The target was a bacterial S-adenosylmethionine decarboxylase.

Target sequence: MKKTKNYGKELIVDLHNCDPSTFSRKIIGRYFKELCKLIDMKRCELYWWDDYGLPPEKRQTKPHLKGTSAVQFIMTSNIVIHTLDILKNVYINIFSCKNFDAHKAMNFTKKWFRGNIVNYKVIERK

Starting binder sequence: GSIFNLTDEDRKIIAKVVKEFAKRQGKKISLVTDPEELAKAAKFLDPDVFDDDDDDDQLVVGPPLEGGLLAMSYRDAKTKKTLEFAVKVEEN

The predicted pose of the binder on its target:
Amino acid sequence: MKKTKNYGKELIVDLHNCDPSTFSRKIIGRYFKELCKLIDMKRCELYWWDDYGLPPEKRQTKPHLKGTSAVQFIMTSNIVIHTLDILKNVYINIFSCKNFDAHKAMNFTKKWFRGNIVNYKVIERK
Amino acid sequence: GSIFNLTDEDRKIIAKVVKEFAKRQGKKISLVTDPEELAKAAKFLDPDVFDDDDDDDQLVVGPPLEGGLLAMSYRDAKTKKTLEFAVKVEEN
């Protein structure tokens, strides 16, 4: 009897009580580099969505809004991050059709941002 | 190279990068040359975005601006050269 193969999987990780000094573009960029080395993923373009380049009056100040979003495209899908400076939270999605060690990726992510895992899920994608 | 001071060699490299980006987006994308549009894009270019030790070519894309304008940065890992430019994404 043949088993149906999944298209891939997605790891979702929510971190609280992280170190906001790790939320700079430079350090998030290094995170993507080292994570992709760890899980053997080839990086494509990196997109930023944050307050960089905006005048001060247009920048976010509220705790639920002040932070950085980024998408690191990879050859086999994408990695999305959202950090919140005031709340000290990090939200990460790793989606790939290429298999990867989700627990290794999650533990690396926790150590990188120096936070506590409050939620995670591995979702099989059909 | 600077967004305001690209050489002919820089433009050849950018043309290749933009062509591949446009193919992935499935849209017509052109290099911006208008000085006012370049000035708008320039404030979204982050000179510290690249890691000097990175072994891979990297393309960084800024947020979408009015009129389909995108600020872009490219780093060639082999030469360590950084190229800053802007593109315009066309409607269907």

Every structure and outcome described here reflects a computed view of the interface, and none was measured in a laboratory.

## Step 1: V49L

Predicted affinity for the target was maintained following V49L, with the starting design as the reference. In a binder loop, Val49 had rested against the target's Trp48. The longer leucine lay against the target's Arg25 instead, and binder Phe21 lost its contact with target Tyr47. The exchange of partners apparently brought no net benefit, and valine was retained.

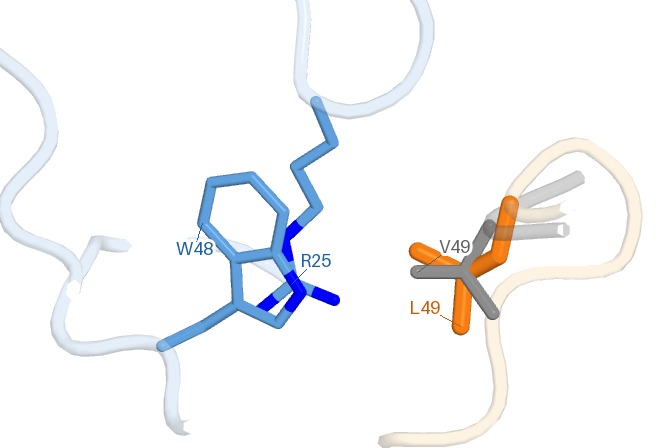
V49L beside target Arg25 and Trp48, with the old side chain in gray, the new one in orange and target residues in blue. In every panel, a dashed line is a polar contact in that particular model; only those that persist from model to model count as bonds in the text.

## Step 2: D54S

The D54S form of the binder was predicted to grip the target far less tightly. Asp54, a loop residue, had lain against the target's Lys33 and formed a salt bridge with its Arg43. With serine, the complex could not be modelled reliably. A neutral hydroxyl cannot replace a carboxylate in an ion pair, which suggests that charge mattered here. Aspartate stayed.

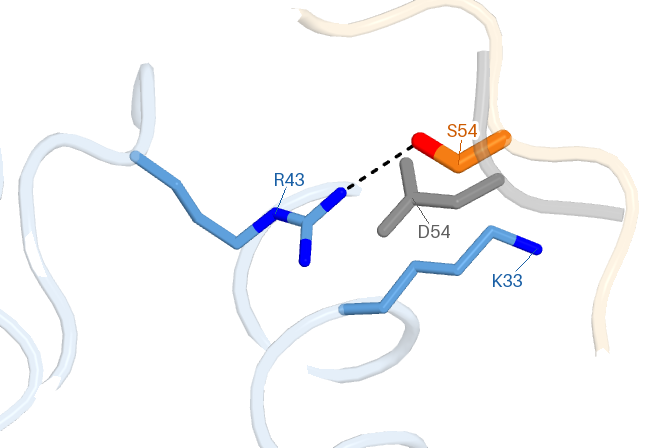
D54S with target Lys33 and Arg43.

## Step 3: D51A

D51A was flagged as a possible affinity loss. In the same binder loop, Asp51 had formed salt bridges with Arg30 and Lys33 on a target helix. Alanine still touched Arg30 but could pair with neither charge, and binder Asp46 slipped from a salt bridge with target Arg25 to simple contact. The lost ion pairs probably explained the decline, and the substitution was dropped.

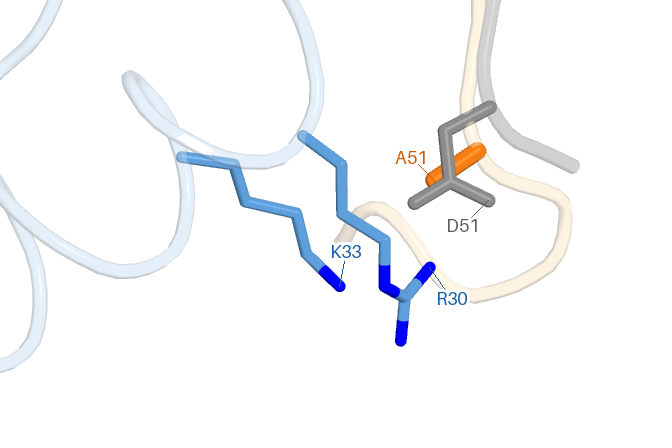
D51A with target Arg30 and Lys33.

## Step 4: F21M

Computed affinity held level with the reference after F21M. From the binder's first helix, Phe21 had leaned on Glu45 and Tyr47 in a target strand, whereas methionine only grazed Tyr47. That so much contact could be shed without cost suggested that the ring contributed little. Phenylalanine nevertheless remained.

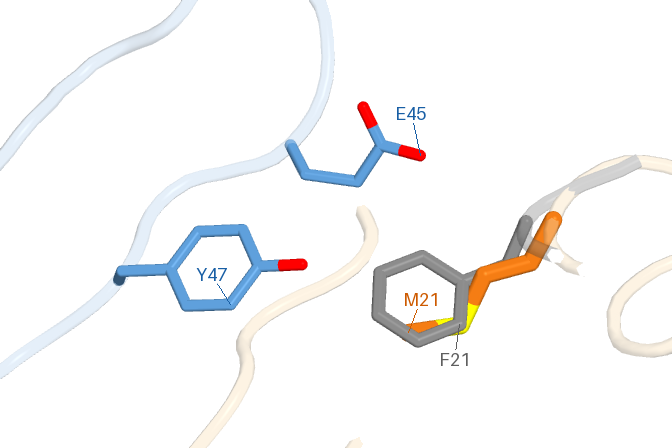
F21M with target Glu45 and Tyr47.

## Step 5: D46S

The D46S binder was expected to hold the target less tightly. The binder's loop residue Asp46 had made a salt bridge with the target's Arg25 and rested against its Tyr52. Serine gave no dependable binding geometry, so its contacts could not be read. A smaller, uncharged side chain was plausibly a poorer partner for the arginine, and aspartate was kept.

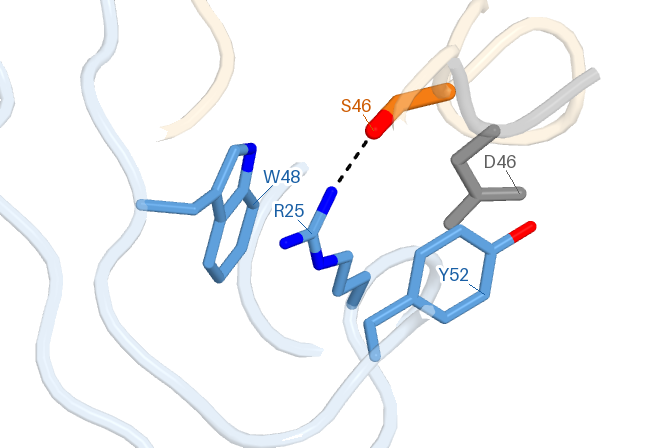
D46S with target Arg25, Trp48 and Tyr52.

## Step 6: Q58M

The prediction for Q58M pointed to an affinity gain. In the binder's second strand, Gln58 had hydrogen-bonded to the target's Arg43. Methionine instead nestled against Arg43 and the target's Leu46, suggesting that a flexible nonpolar chain suited the leucine and the hydrocarbon stem of the arginine.

Elsewhere, binder Asp48 met target Lys26, and binder Pro63 met target Trp48. Binder Leu45 lost a backbone hydrogen bond to target Tyr52, and the salt bridge from binder Asp46 to target Arg25 became simple contact. The Q58M design became the reference.

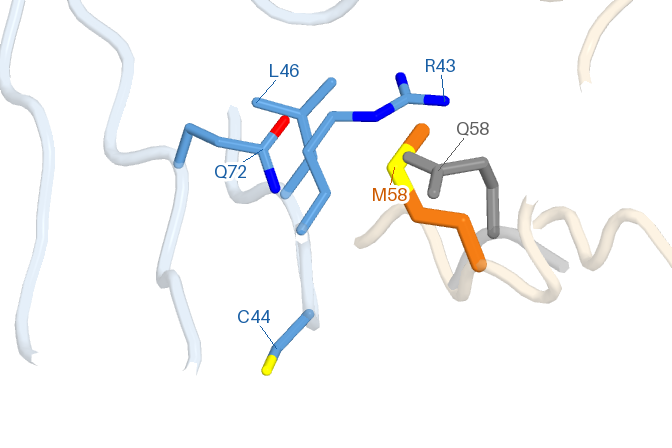
Q58M with target Arg43, Cys44, Leu46 and Gln72.

## Step 7: F21Y

Relative to the new reference, predicted affinity decreased following F21Y. Binder Phe21 had been resting on the target's Tyr47; tyrosine hydrogen-bonded to that residue and also touched target Glu45. Binder Leu45 regained its backbone bond to target Tyr52, but binder Met58 shifted from target Leu46 to Glu45. Binder Asp48 also left target Lys26, and binder Asp53 lost a salt bridge to target Lys33. Accommodating the hydroxyl may have cost more than its hydrogen bond returned, and it was not adopted.

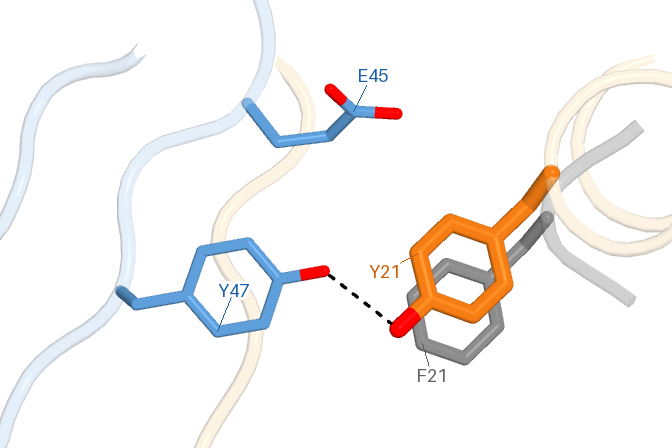
F21Y with target Glu45 and Tyr47.

## Step 8: L83I

The L83I form was modelled as gripping the target less tightly. Position 83 lay in the binder's fourth strand, and neither residue made a persistent contact with the target. The only interface change was that binder Met58 parted from target Leu46. Isoleucine, which branches nearer the backbone, may have disturbed the binder's own packing, although the contacts did not establish a cause. Leucine was retained.

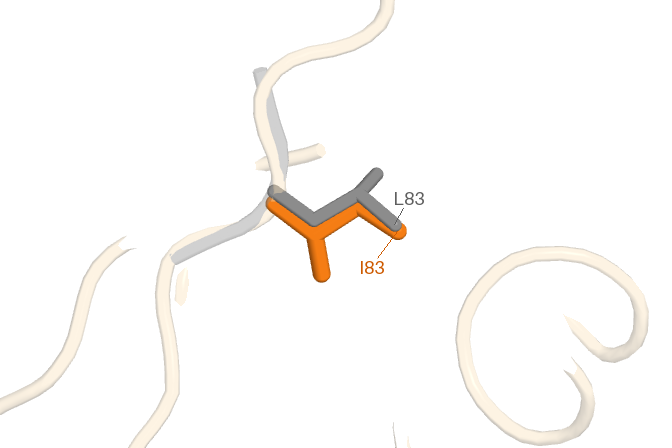
L83I, with no target residue near enough to be drawn.

## Step 9: V49L

V49L, now made alongside Met58, was flagged as probably neutral for affinity. In this reference, binder Val49 only brushed the target's Trp48. Leucine again reached the target's Arg25, while binder Asp46 lost its contact with that arginine. One loop residue seemed simply to displace another, and valine stayed.

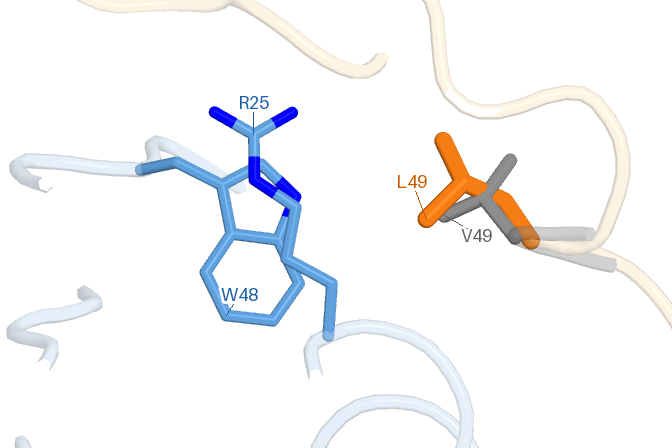
V49L in the Met58 background, with target Arg25 and Trp48.

## Step 10: V60I

Affinity was predicted to be essentially unchanged following V60I. Valine and isoleucine both lay against the target's Leu46 from the binder's second strand. Nearby, binder Met58 moved off Leu46 toward target Cys44 and Glu45, and binder Asp48 lost touch with target Lys26. The added carbon appeared to redistribute contacts without improving the fit, and the reference stood.

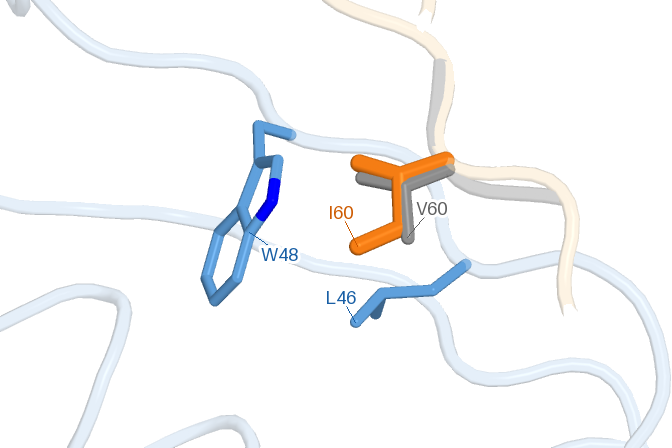
V60I with target Leu46 and Trp48.

## Step 11: F21L

The F21L binder was computed to grip the target about as tightly as the reference. Binder Phe21 had rested on the target's Tyr47, whereas leucine only skimmed Glu45 and Tyr47. Binder Asp48 and Met58 lost their respective contacts with target Lys26 and Leu46. Since the tolerated F21L shared these losses with F21Y, they could not alone explain the tyrosine result. Position 21 seemed to accept various nonpolar residues, and phenylalanine was left in place.

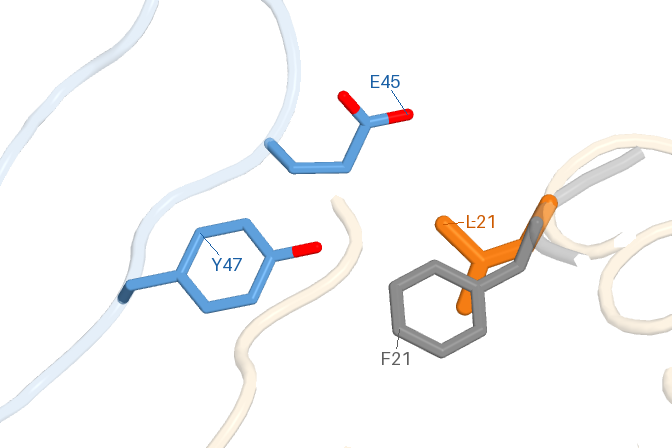
F21L with target Glu45 and Tyr47.

## Step 12: M58D

M58D was flagged for a large predicted loss of affinity. Binder Met58 had lain across the target's Arg43 and Leu46, and with aspartate no trustworthy arrangement of the complex emerged. A nearby arginine might seem to invite an acid, but a short, charged side chain is a poor neighbour for leucine. The order of methionine, then glutamine, then aspartate suggested a preference for reach and nonpolar surface. Methionine was kept.

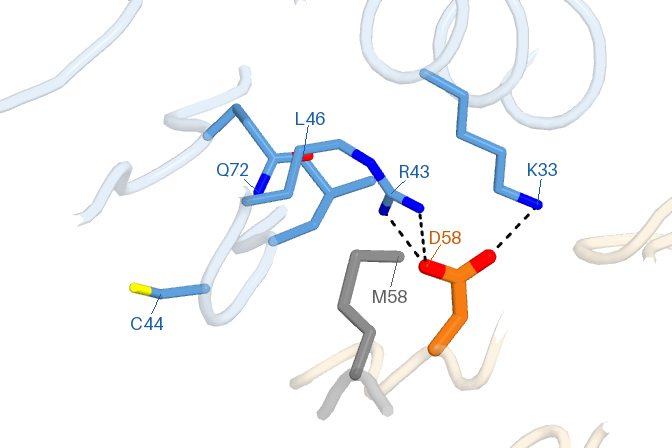
M58D with target Lys33, Arg43, Cys44, Leu46 and Gln72.

## Step 13: K43E

Predicted affinity fell sharply following K43E. Lys43, in the binder's second helix, made only glancing contact with the target's Tyr52 and Gly53, and glutamate did the same. The contacts therefore did not explain the result. The reversed charge may have been unfavorable so near the binder's already acidic loop. Lysine stayed.

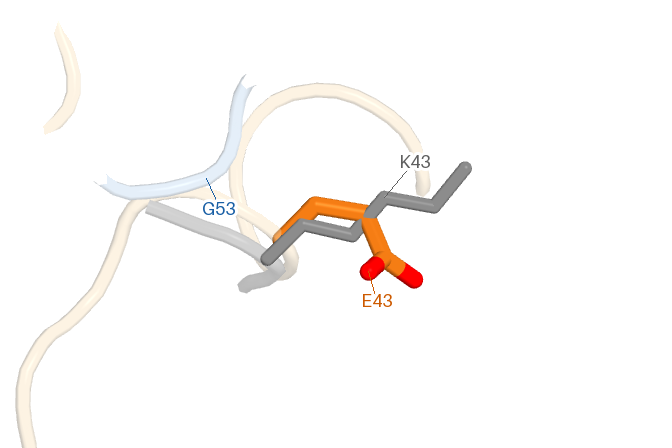
K43E with target Gly53.

## Step 14: V61Y

The V61Y form was predicted to grip the target more tightly. In the binder's second strand, Val61 had made backbone hydrogen bonds with the target's Leu46 and Trp48 and touched its Tyr47. Tyrosine preserved these interactions, extended over target Glu45 and hydrogen-bonded to it. Alternate side chains project from the same face of a strand, so a long aromatic residue was well placed to span Glu45 and Tyr47, a likely source of the gain.

Binder Met58 also reached target Cys44, and binder Gly62 formed a backbone hydrogen bond to target Arg25, which binder Asp46 no longer touched. Target Trp48 exchanged binder Pro63 for Val60. The design carrying Q58M and V61Y became the reference.

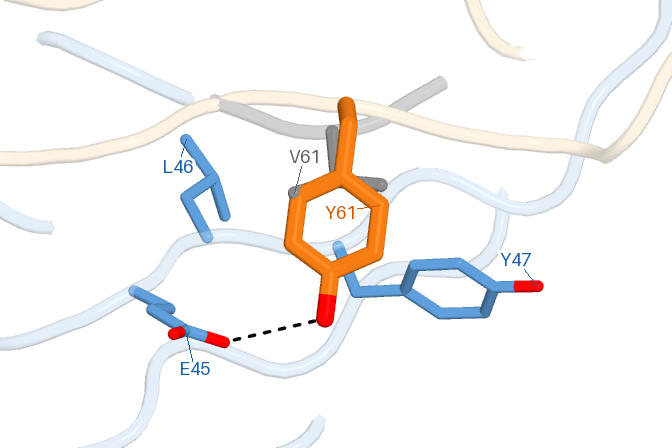
V61Y with target Glu45, Leu46 and Tyr47.

## Step 15: G62A

The prediction for G62A signalled a large affinity loss. Gly62, just beyond the binder's second strand, had hydrogen-bonded through its backbone to the target's Arg25. Alanine lost that bond and pressed against target Trp48, while binder Val60 and Pro64 parted from target Trp48 and Trp49, respectively. New contacts elsewhere, including binder Pro63 with target Tyr47, did not compensate. The loop probably needed glycine's small size or backbone freedom, and glycine was retained.

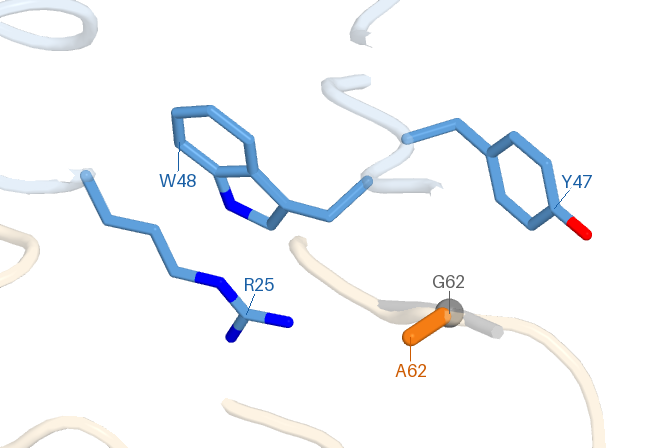
G62A with target Arg25, Tyr47 and Trp48.

## Step 16: P63V

Computed affinity decreased from that of the reference after P63V. Valine touched the target's Trp49, as the binder's proline had, but both neighbours in the loop suffered: Gly62 lost its bond to target Arg25, and Pro64 left Trp49. Binder Leu45 and Asp46 regained contacts with target Tyr52 and Arg25, respectively, yet did not offset this. Proline's ring probably held the loop in a useful shape, and it stayed.

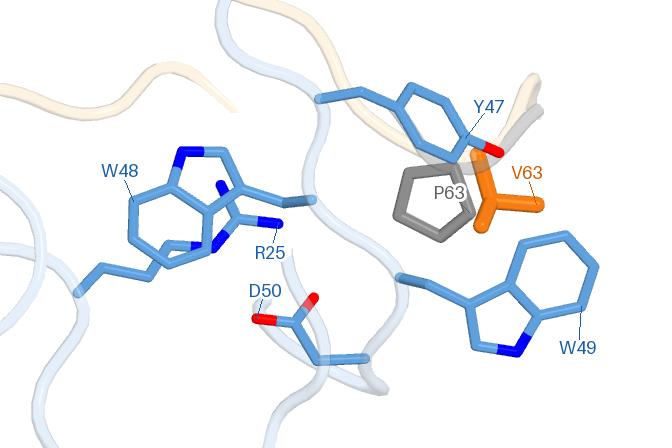
P63V with target Arg25, Tyr47, Trp48, Trp49 and Asp50.

## Step 17: D48E

The D48E binder was expected to hold the target just as tightly. Asp48, in the acidic loop of the binder, had touched the target's Lys26; the longer glutamate kept that contact and added a salt bridge. An ion pair between flexible side chains may barely repay the cost of ordering them and displacing water. The substitution was not carried forward.

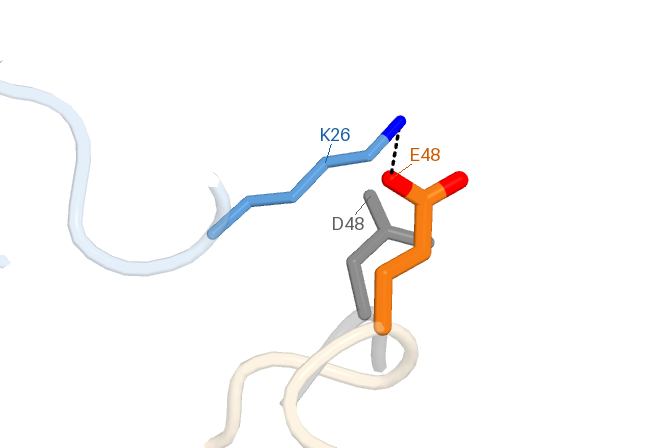
D48E with target Lys26.

## Step 18: V60S

V60S was flagged as a possible affinity gain. Binder Val60 had lain against the target's Leu46 and Trp48, and serine traded these contacts for a hydrogen bond to Trp48. In the acidic loop, binder Asp46, Val49 and Asp51 gained contact with target Arg25, Trp48 and Lys33, respectively. Since the bulkier isoleucine had earlier been neutral, a small polar residue may have helped both by bonding and by letting the loop settle closer. This design became the reference.

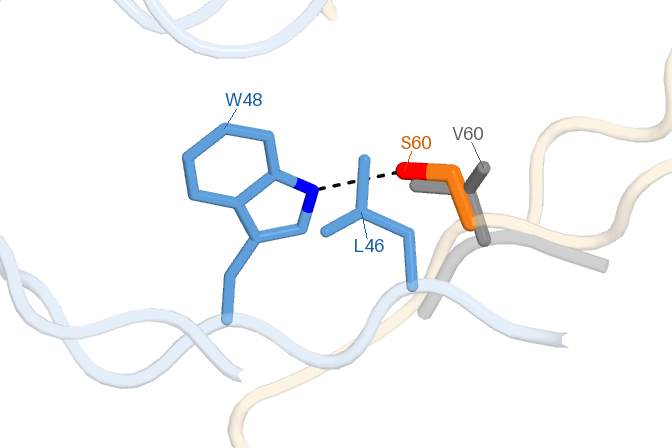
V60S with target Leu46 and Trp48.

## The resulting design and the target's preferences

The best design carried Q58M, V60S and V61Y. Its interface was modelled with confidence, and its predicted binding was far better than that of the starting design.

Final binder sequence: GSIFNLTDEDRKIIAKVVKEFAKRQGKKISLVTDPEELAKAAKFLDPDVFDDDDDDDMLSYGPPLEGGLLAMSYRDAKTKKTLEFAVKVEEN

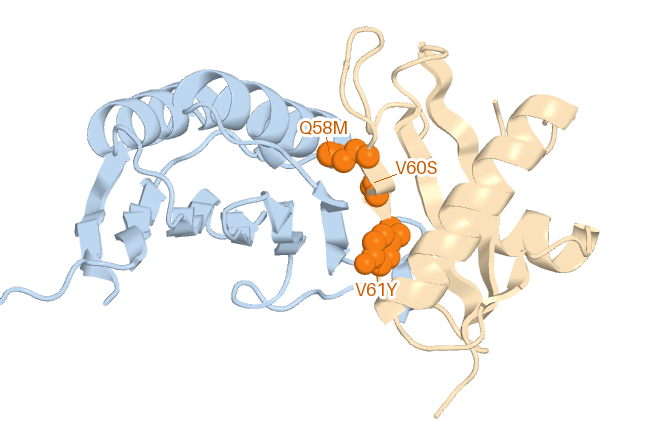
The whole final complex, with the target in pale blue, the binder in pale orange and the side chains that differ from the start as orange spheres.

The predictions favored a binder strand paired, through the backbones of Leu59 and Tyr61, with the target's Leu46 and Trp48. Along that strand, they favored a long nonpolar side chain at 58 against target Arg43, Cys44 and Leu46, a small hydroxyl at 60 for target Trp48, and tyrosine at 61 across target Glu45 and Tyr47. Just beyond it, binder Gly62 and Pro63 were preferred, apparently to present the backbone to target Arg25 and the prolines at 63 and 64 to target Trp49.

They also favored an acidic binder loop facing the target's basic residues: Asp46 near Arg25, Asp51 paired with Arg30 and Lys33, and Asp54 paired with Arg43. Binder positions 21, 48 and 49 allowed some conservative changes without gain. The computed results argued against removing the acids at binder positions 46, 51 or 54, placing an acid at 43 or 58, adding a hydroxyl to Phe21, enlarging Gly62, or introducing a β-branched residue at 63 or 83.